A binder for this site on SrfA, a protein from Gammaproteobacteria, faces two kinds of chemistry on one mostly helical surface. It has aromatic and aliphatic side chains to cover, and nearby it meets arginines interspersed with acids, where a charge that attracts one residue may repel its neighbour.

Target sequence: MAEPQDKYTRRTGRTWADDQATYNRLREEADAARQKLRESGYSGAEYDQLRQAAFDLNRKANQYWEQMLSDLRQED

Starting antibody Fv: VH: QVQLVQSGAEVKKPGASVKVSCKAFGYDFTDYMIHWVRQAPGQGLEWVGWIFFILNTTNYAQKFQGRVTMTRDTSISTAYMELSRLRSDDTAVYYCARNNYPFSGLDIWGQGTMVTVSS VL: DIQMTQSPSSVSASVGDRVTIACRASESVDFDLNWYQQRPGKAPQLLIYAADNLQSGVPSRFSGSGSGTDFTLTINSLQPEDFATYYCQQSRNNPWTFGGGTKLEIK

The predicted pose of the binder on its target:
Amino acid sequence: MAEPQDKYTRRTGRTWADDQATYNRLREEADAARQKLRESGYSGAEYDQLRQAAFDLNRKANQYWEQMLSDLRQED
Amino acid sequence: QVQLVQSGAEVKKPGASVKVSCKAFGYDFTDYMIHWVRQAPGQGLEWVGWIFFILNTTNYAQKFQGRVTMTRDTSISTAYMELSRLRSDDTAVYYCARNNYPFSGLDIWGQGTMVTVSS
Amino acid sequence: DIQMTQSPSSVSASVGDRVTIACRASESVDFDLNWYQQRPGKAPQLLIYAADNLQSGVPSRFSGSGSGTDFTLTINSLQPEDFATYYCQQSRNNPWTFGGGTKLEIK
């Protein structure tokens, strides 16, 4: 039975599985940045830089997921 | 605004099946997963499974594998959970709930559906 | 399956008190730990997602902390509406699993 994922691949040139793996890597980067922020004790000279990095990476991961959903829903 | 509304209470005999509905309002139902969580009287929360609408894929807790079926009807923005071969320890309030993103928490919950299994 | 252990199972406290609830996962869930409040007769409500993010509309007296296996929910200056049951829940691996709950009662 053809899956919605086959339509996704035809539309985007990428598989859902590959894009999901990319999303997971972006999430791991965001989590790593959050861990560095925790290790700083939420203070110190680097705090603002670490906080902004964690926020930006989280936003990047979320935006990637939103684009995947948008591409999955898109009608030809 | 955004809400999940569930079907009404059910009284069933052992061995029967029950099908609970969960209708979404105020958002695109196909963008999210719907989870089912139950709570026996006086007990904690127990995850039953999820359905990812747009892919029509499911994942069930092993305890319910073979007895639960989660489905959806996208034309009316409704998810369903059917539990078969009911027994008295299936008596619980059954909730549907959604998450915003993969691995995120369940941010919107239905009001719950009481399912009572008694002879 | 990842087992979630909450402590204490119940606590009595007064309005204005500070309460801390612990949650431990049997293996790392990274930051994928959520906290819910359930008032009597009501559906659960999300309080904290991703370990330490406050859900929109939740009072700032609630906070979460932790990563990996050890997590904490803190309620500062308890209000009458905070007397409820609290659940932690991991969303890292299927099956999703809840802690046993912590009932917070008025003294």

All structures and binding outcomes here are computed predictions, and none comes from an experiment. HC and LC mark the binder's heavy and light chains, each numbered sequentially; residues without either prefix belong to the target. Each variant is compared with the working design, the best so far.

## Round 1: LC Phe31

Is predicted binding better, worse or the same after changing LC phenylalanine 31 to aspartate? Far worse. In CDR-L1, the ring rests against target Asp31, Arg34 and Arg38. The variant has no reliable pose, but lost packing and repulsion from target Asp31 are plausible causes.

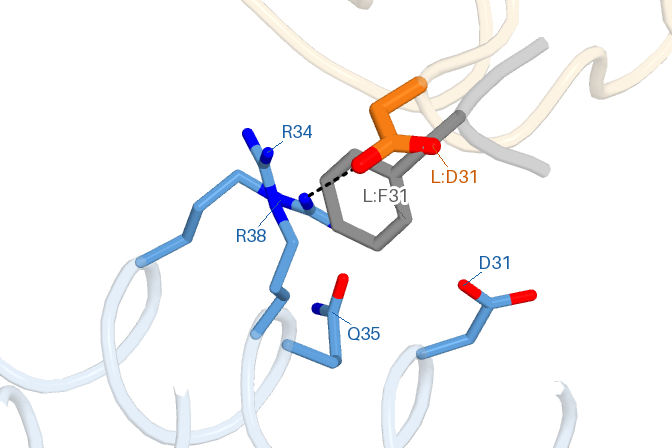
LC phenylalanine 31 (gray) to aspartate (orange), with target Asp31, Arg34, Gln35 and Arg38 in blue. Each close-up shows one of several predicted models, with close polar atoms joined by dashes; only those that persist from model to model count as bonds in the text.

## Round 2: LC Asn53

Would changing LC asparagine 53 to arginine make binding weaker or stronger? Much weaker, by prediction. This CDR-L2 asparagine only grazes target Arg34. The variant cannot be placed with confidence, so repulsion between the two arginines is only an inference.

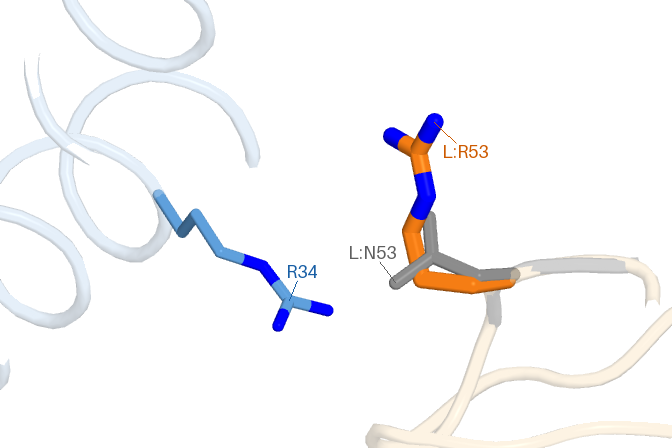
LC asparagine 53 to arginine, overlaid on the earlier pose beside target Arg34.

## Round 3: HC Met33

HC methionine 33 to phenylalanine: gain, loss or wash? A predicted gain. The CDR-H1 methionine makes no consistent contact, whereas phenylalanine lies against target Trp65. A rigid aromatic ring probably fits the indole better than a flexible chain does. The change joins the working design.

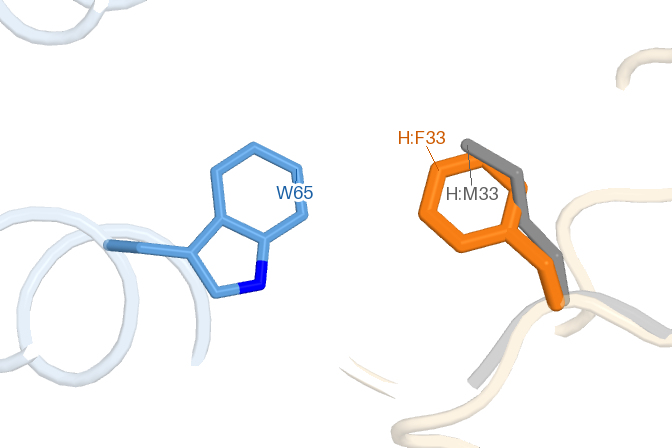
HC methionine 33 to phenylalanine, with target Trp65.

## Round 4: LC Ala50

Is changing LC alanine 50 to tryptophan predicted to strengthen binding? No, it appears to weaken it greatly. This CDR-L2 alanine makes a backbone hydrogen bond with target Arg34. The large double ring may be hard to accommodate, though there is no dependable pose to confirm this.

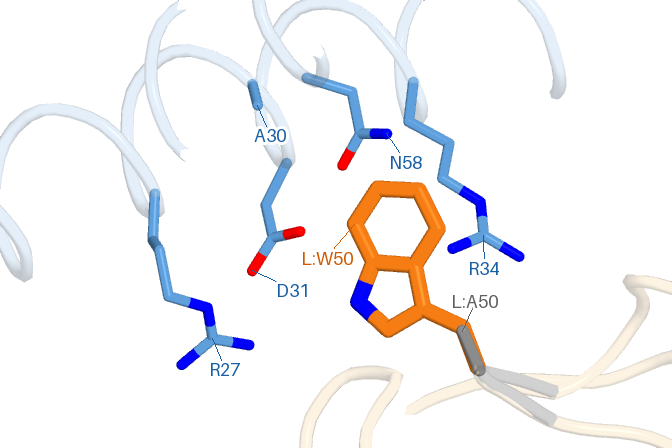
LC alanine 50 to tryptophan, overlaid on the earlier pose with target Arg27, Asp31, Arg34 and Asn58.

## Round 5: HC Pro102

Does changing HC proline 102 to tyrosine hurt predicted binding? Yes, severely. The proline in CDR-H3 nestles against target Tyr23 and Trp65, while the variant's placement is uncertain. Proline is compact and restrains the backbone, so tyrosine could crowd the site or reshape the loop.

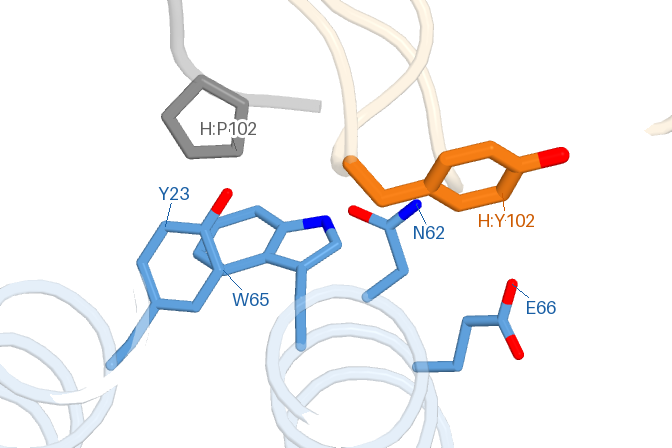
HC proline 102 to tyrosine, overlaid on the earlier pose with target Tyr23, Asn62, Trp65 and Glu66.

## Round 6: LC Asp30

Is changing LC aspartate 30 to serine expected to increase affinity? Yes, an increase is expected. The CDR-L1 aspartate sits near another negative charge, target Asp31. Serine hydrogen-bonds to that residue instead, probably turning repulsion into attraction. LC Arg92 also gains a salt bridge with target Glu28. The serine is carried forward.

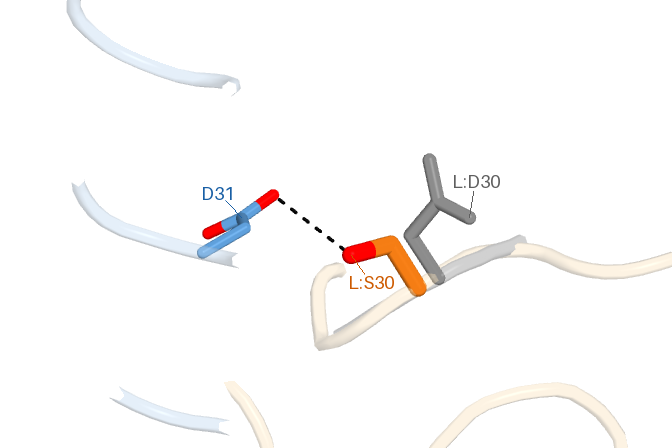
LC aspartate 30 to serine, with target Asp31.

## Round 7: HC Asp31

Does changing HC aspartate 31 to glycine leave predicted binding better, worse or the same? About the same. The CDR-H1 aspartate contacts target Leu69 and forms a salt bridge with Arg73; glycine hardly reaches either. HC Asp28 gains a bridge to Arg73, which may compensate. The working design keeps its aspartate.

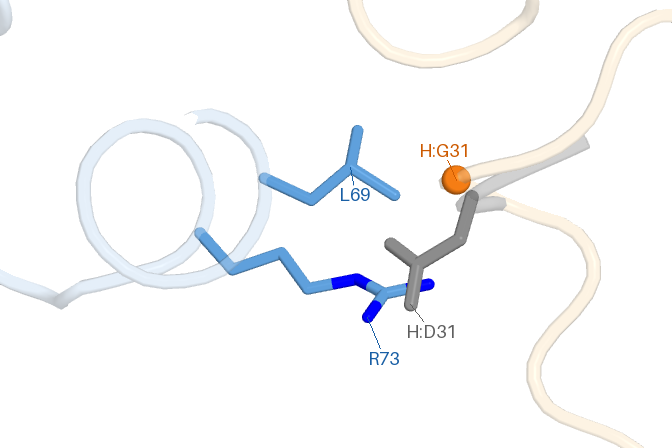
HC aspartate 31 to glycine, with target Leu69 and Arg73.

## Round 8: HC Tyr101

Would changing HC tyrosine 101 to arginine weaken or strengthen binding? Probably neither; the predictions are roughly equal. The CDR-H3 tyrosine lies against target Asn62, Trp65 and Glu66, hydrogen-bonding to Glu66. Arginine still contacts the first two and hydrogen-bonds to Asn62. HC Asn100 gains a backbone hydrogen bond with Trp65, while LC Arg92 loses its Glu28 bridge. These exchanges may cancel, and tyrosine stays.

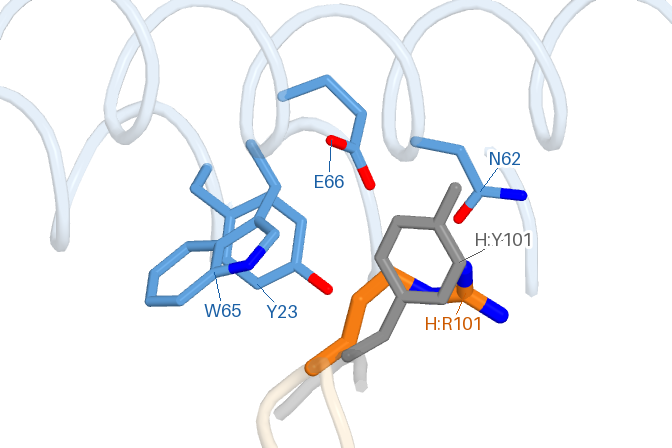
HC tyrosine 101 to arginine, with target Tyr23, Asn62, Trp65 and Glu66.

## Round 9: LC Ala50

LC alanine 50 to tryptophan, on the current working design: gain, loss or wash? A predicted loss. The backbone hydrogen bond with target Arg34 survives, but HC Phe52 loses contact with target Leu69. The indole may shift how the antibody sits, although the local contacts do not explain the result.

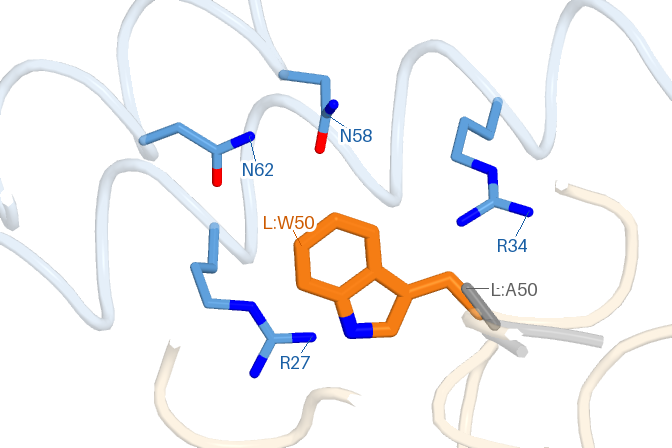
LC alanine 50 to tryptophan, with target Arg27, Arg34, Asn58 and Asn62.

## Round 10: LC Phe31

Is changing LC phenylalanine 31 to aspartate predicted to strengthen the current working design's binding? No, it appears far weaker. The ring here covers target Asp31, Arg34 and Gln35. Aspartate forms salt bridges with Arg34 and Arg38 but approaches the like charge of target Asp31. LC Ala50 loses its backbone hydrogen bond with Arg34, while HC Asn100 gains one with Trp65. The new bonds apparently cannot repay the lost packing and added repulsion.

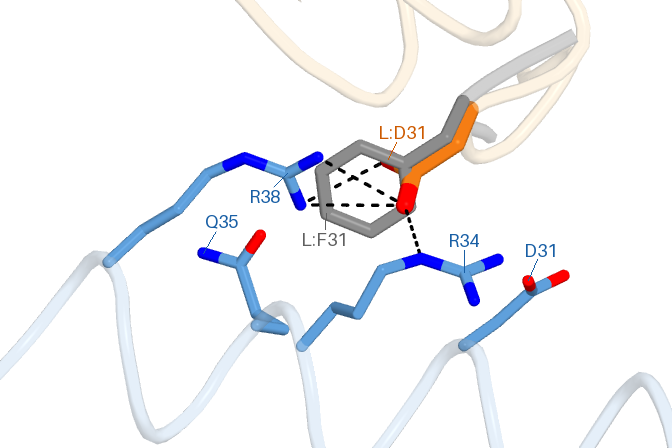
LC phenylalanine 31 to aspartate, with target Asp31, Arg34, Gln35 and Arg38.

## Round 11: HC Tyr101

Does changing HC tyrosine 101 to serine hurt binding? No, predicted binding is essentially unchanged. Serine keeps contact with target Trp65 but gives up Asn62 and Glu66. Again HC Asn100 gains its backbone bond with Trp65, and LC Arg92 loses its Glu28 bridge. With both arginine and serine tolerated, the ring seems dispensable, though the working design retains it.

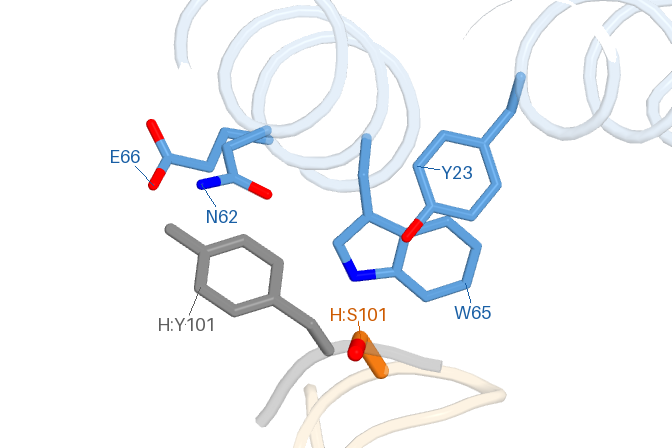
HC tyrosine 101 to serine, with target Tyr23, Asn62, Trp65 and Glu66.

## Round 12: LC Asp32

Is changing LC aspartate 32 to glycine expected to raise affinity? No, a decrease is expected. The CDR-L1 aspartate forms a salt bridge with target Arg27, whereas glycine makes no lasting contact. LC Arg92 no longer sits near Arg27, and HC Asn100 gains its backbone bond with Trp65, but neither seems to make up for the missing charge pair.

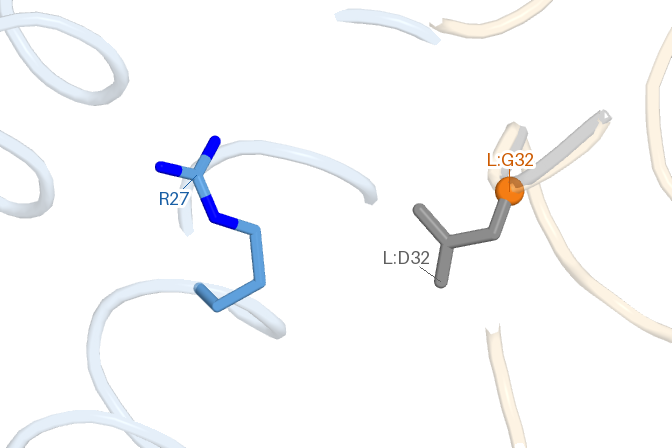
LC aspartate 32 to glycine, with target Arg27.

## Round 13: HC Asn100

Is predicted binding better, worse or the same after changing HC asparagine 100 to phenylalanine? Better. The CDR-H3 asparagine only brushes target Trp65. Phenylalanine settles against Trp65, Glu66 and Leu69, with a backbone hydrogen bond to Trp65. That bond also appears in variants that bring no improvement, so added packing is the likelier cause. Target Arg73 also gains a salt bridge with HC Asp28 and a hydrogen bond with HC Thr30. The change is kept.

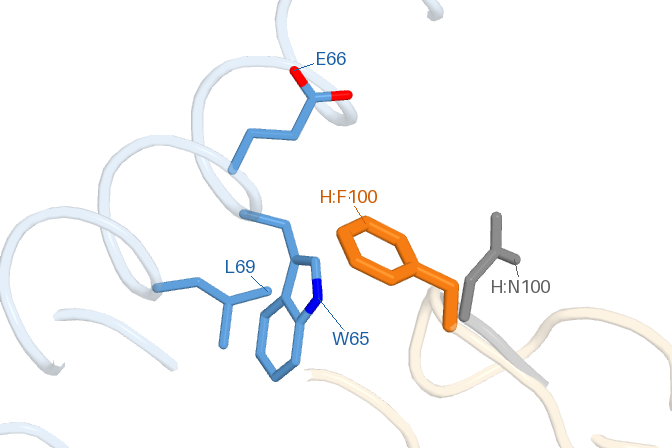
HC asparagine 100 to phenylalanine, with target Trp65, Glu66 and Leu69.

## Round 14: LC Ala50

Would changing LC alanine 50 to tyrosine make binding weaker or stronger? Probably neither; modelled binding is comparable. Tyrosine preserves the backbone bond with target Arg34, leans on that residue and hydrogen-bonds to target Asp31, while HC Thr30 loses its bond with Arg73. A ring can therefore fit, suggesting that tryptophan's difficulty is its particular size or shape. Alanine stays.

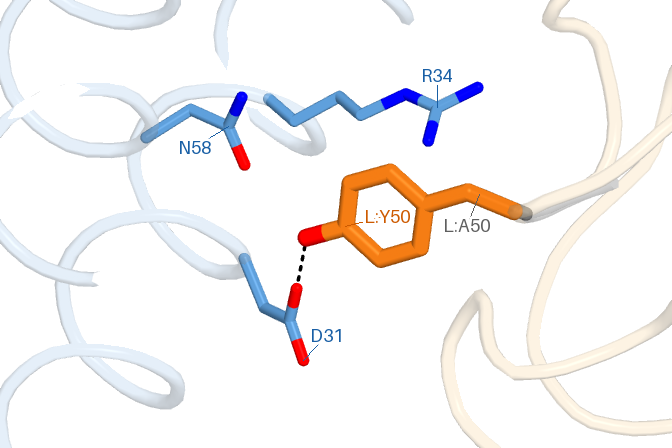
LC alanine 50 to tyrosine, with target Asp31, Arg34 and Asn58.

## Round 15: LC Arg92

LC arginine 92 to lysine: gain, loss or wash? A predicted wash. The CDR-L3 arginine forms salt bridges with target Glu28 and Asp31 but lies near the positive Arg27. Lysine has no persistent contact, so attraction and repulsion disappear together and may balance. Arginine stays.

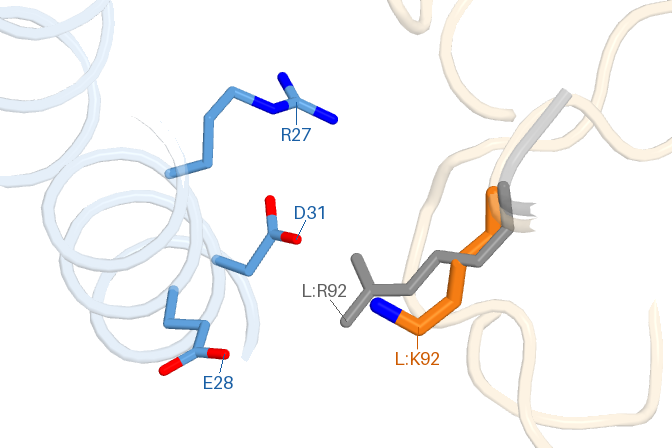
LC arginine 92 to lysine, with target Arg27, Glu28 and Asp31.

## What the predictions favor

The best design comes from round 13 and combines HC methionine 33 to phenylalanine, LC aspartate 30 to serine and HC asparagine 100 to phenylalanine. It is predicted to bind far better than the start, and its interface is modelled with confidence.

Final sequence: VH: QVQLVQSGAEVKKPGASVKVSCKAFGYDFTDYFIHWVRQAPGQGLEWVGWIFFILNTTNYAQKFQGRVTMTRDTSISTAYMELSRLRSDDTAVYYCARNFYPFSGLDIWGQGTMVTVSS VL: DIQMTQSPSSVSASVGDRVTIACRASESVSFDLNWYQQRPGKAPQLLIYAADNLQSGVPSRFSGSGSGTDFTLTINSLQPEDFATYYCQQSRNNPWTFGGGTKLEIK

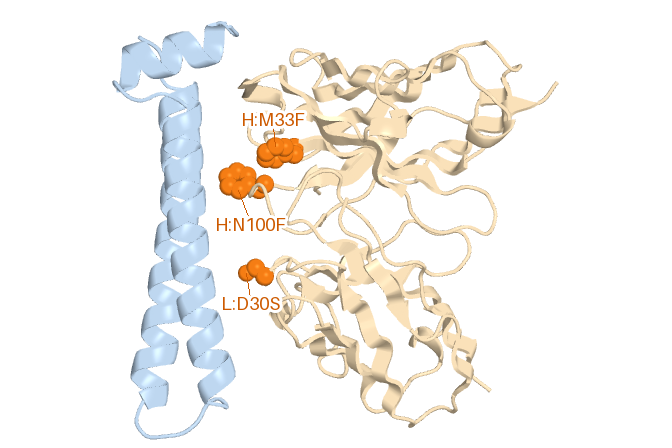
The final complex, with the target pale blue, the binder pale orange and side chains that differ from the start as orange spheres.

On the heavy chain, the predictions favor nonpolar cover for the patch around target Trp65 and Leu69: aromatic HC Phe33 and HC Phe100, alongside compact HC Pro102. HC Phe52, HC Ile54 and HC Leu55 extend that cover toward Trp16 and Leu72, and HC Phe103 meets Tyr23 and Arg27, though these positions are not varied. Target Arg73 pairs with an acid, apparently supplied by either HC Asp28 or HC Asp31.

On the light chain, they favor matching each charged target residue's surroundings: a neutral hydrogen-bond donor at LC 30 beside target Asp31, a ring at LC 31 against Arg34, and an acid at LC 32 facing Arg27. There is some latitude at HC 101 and LC 92, and LC 50 accepts alanine or tyrosine.

The predictions argue against aspartate at LC 30 or LC 31, glycine at LC 32, tryptophan at LC 50, arginine at LC 53 and tyrosine at HC 102.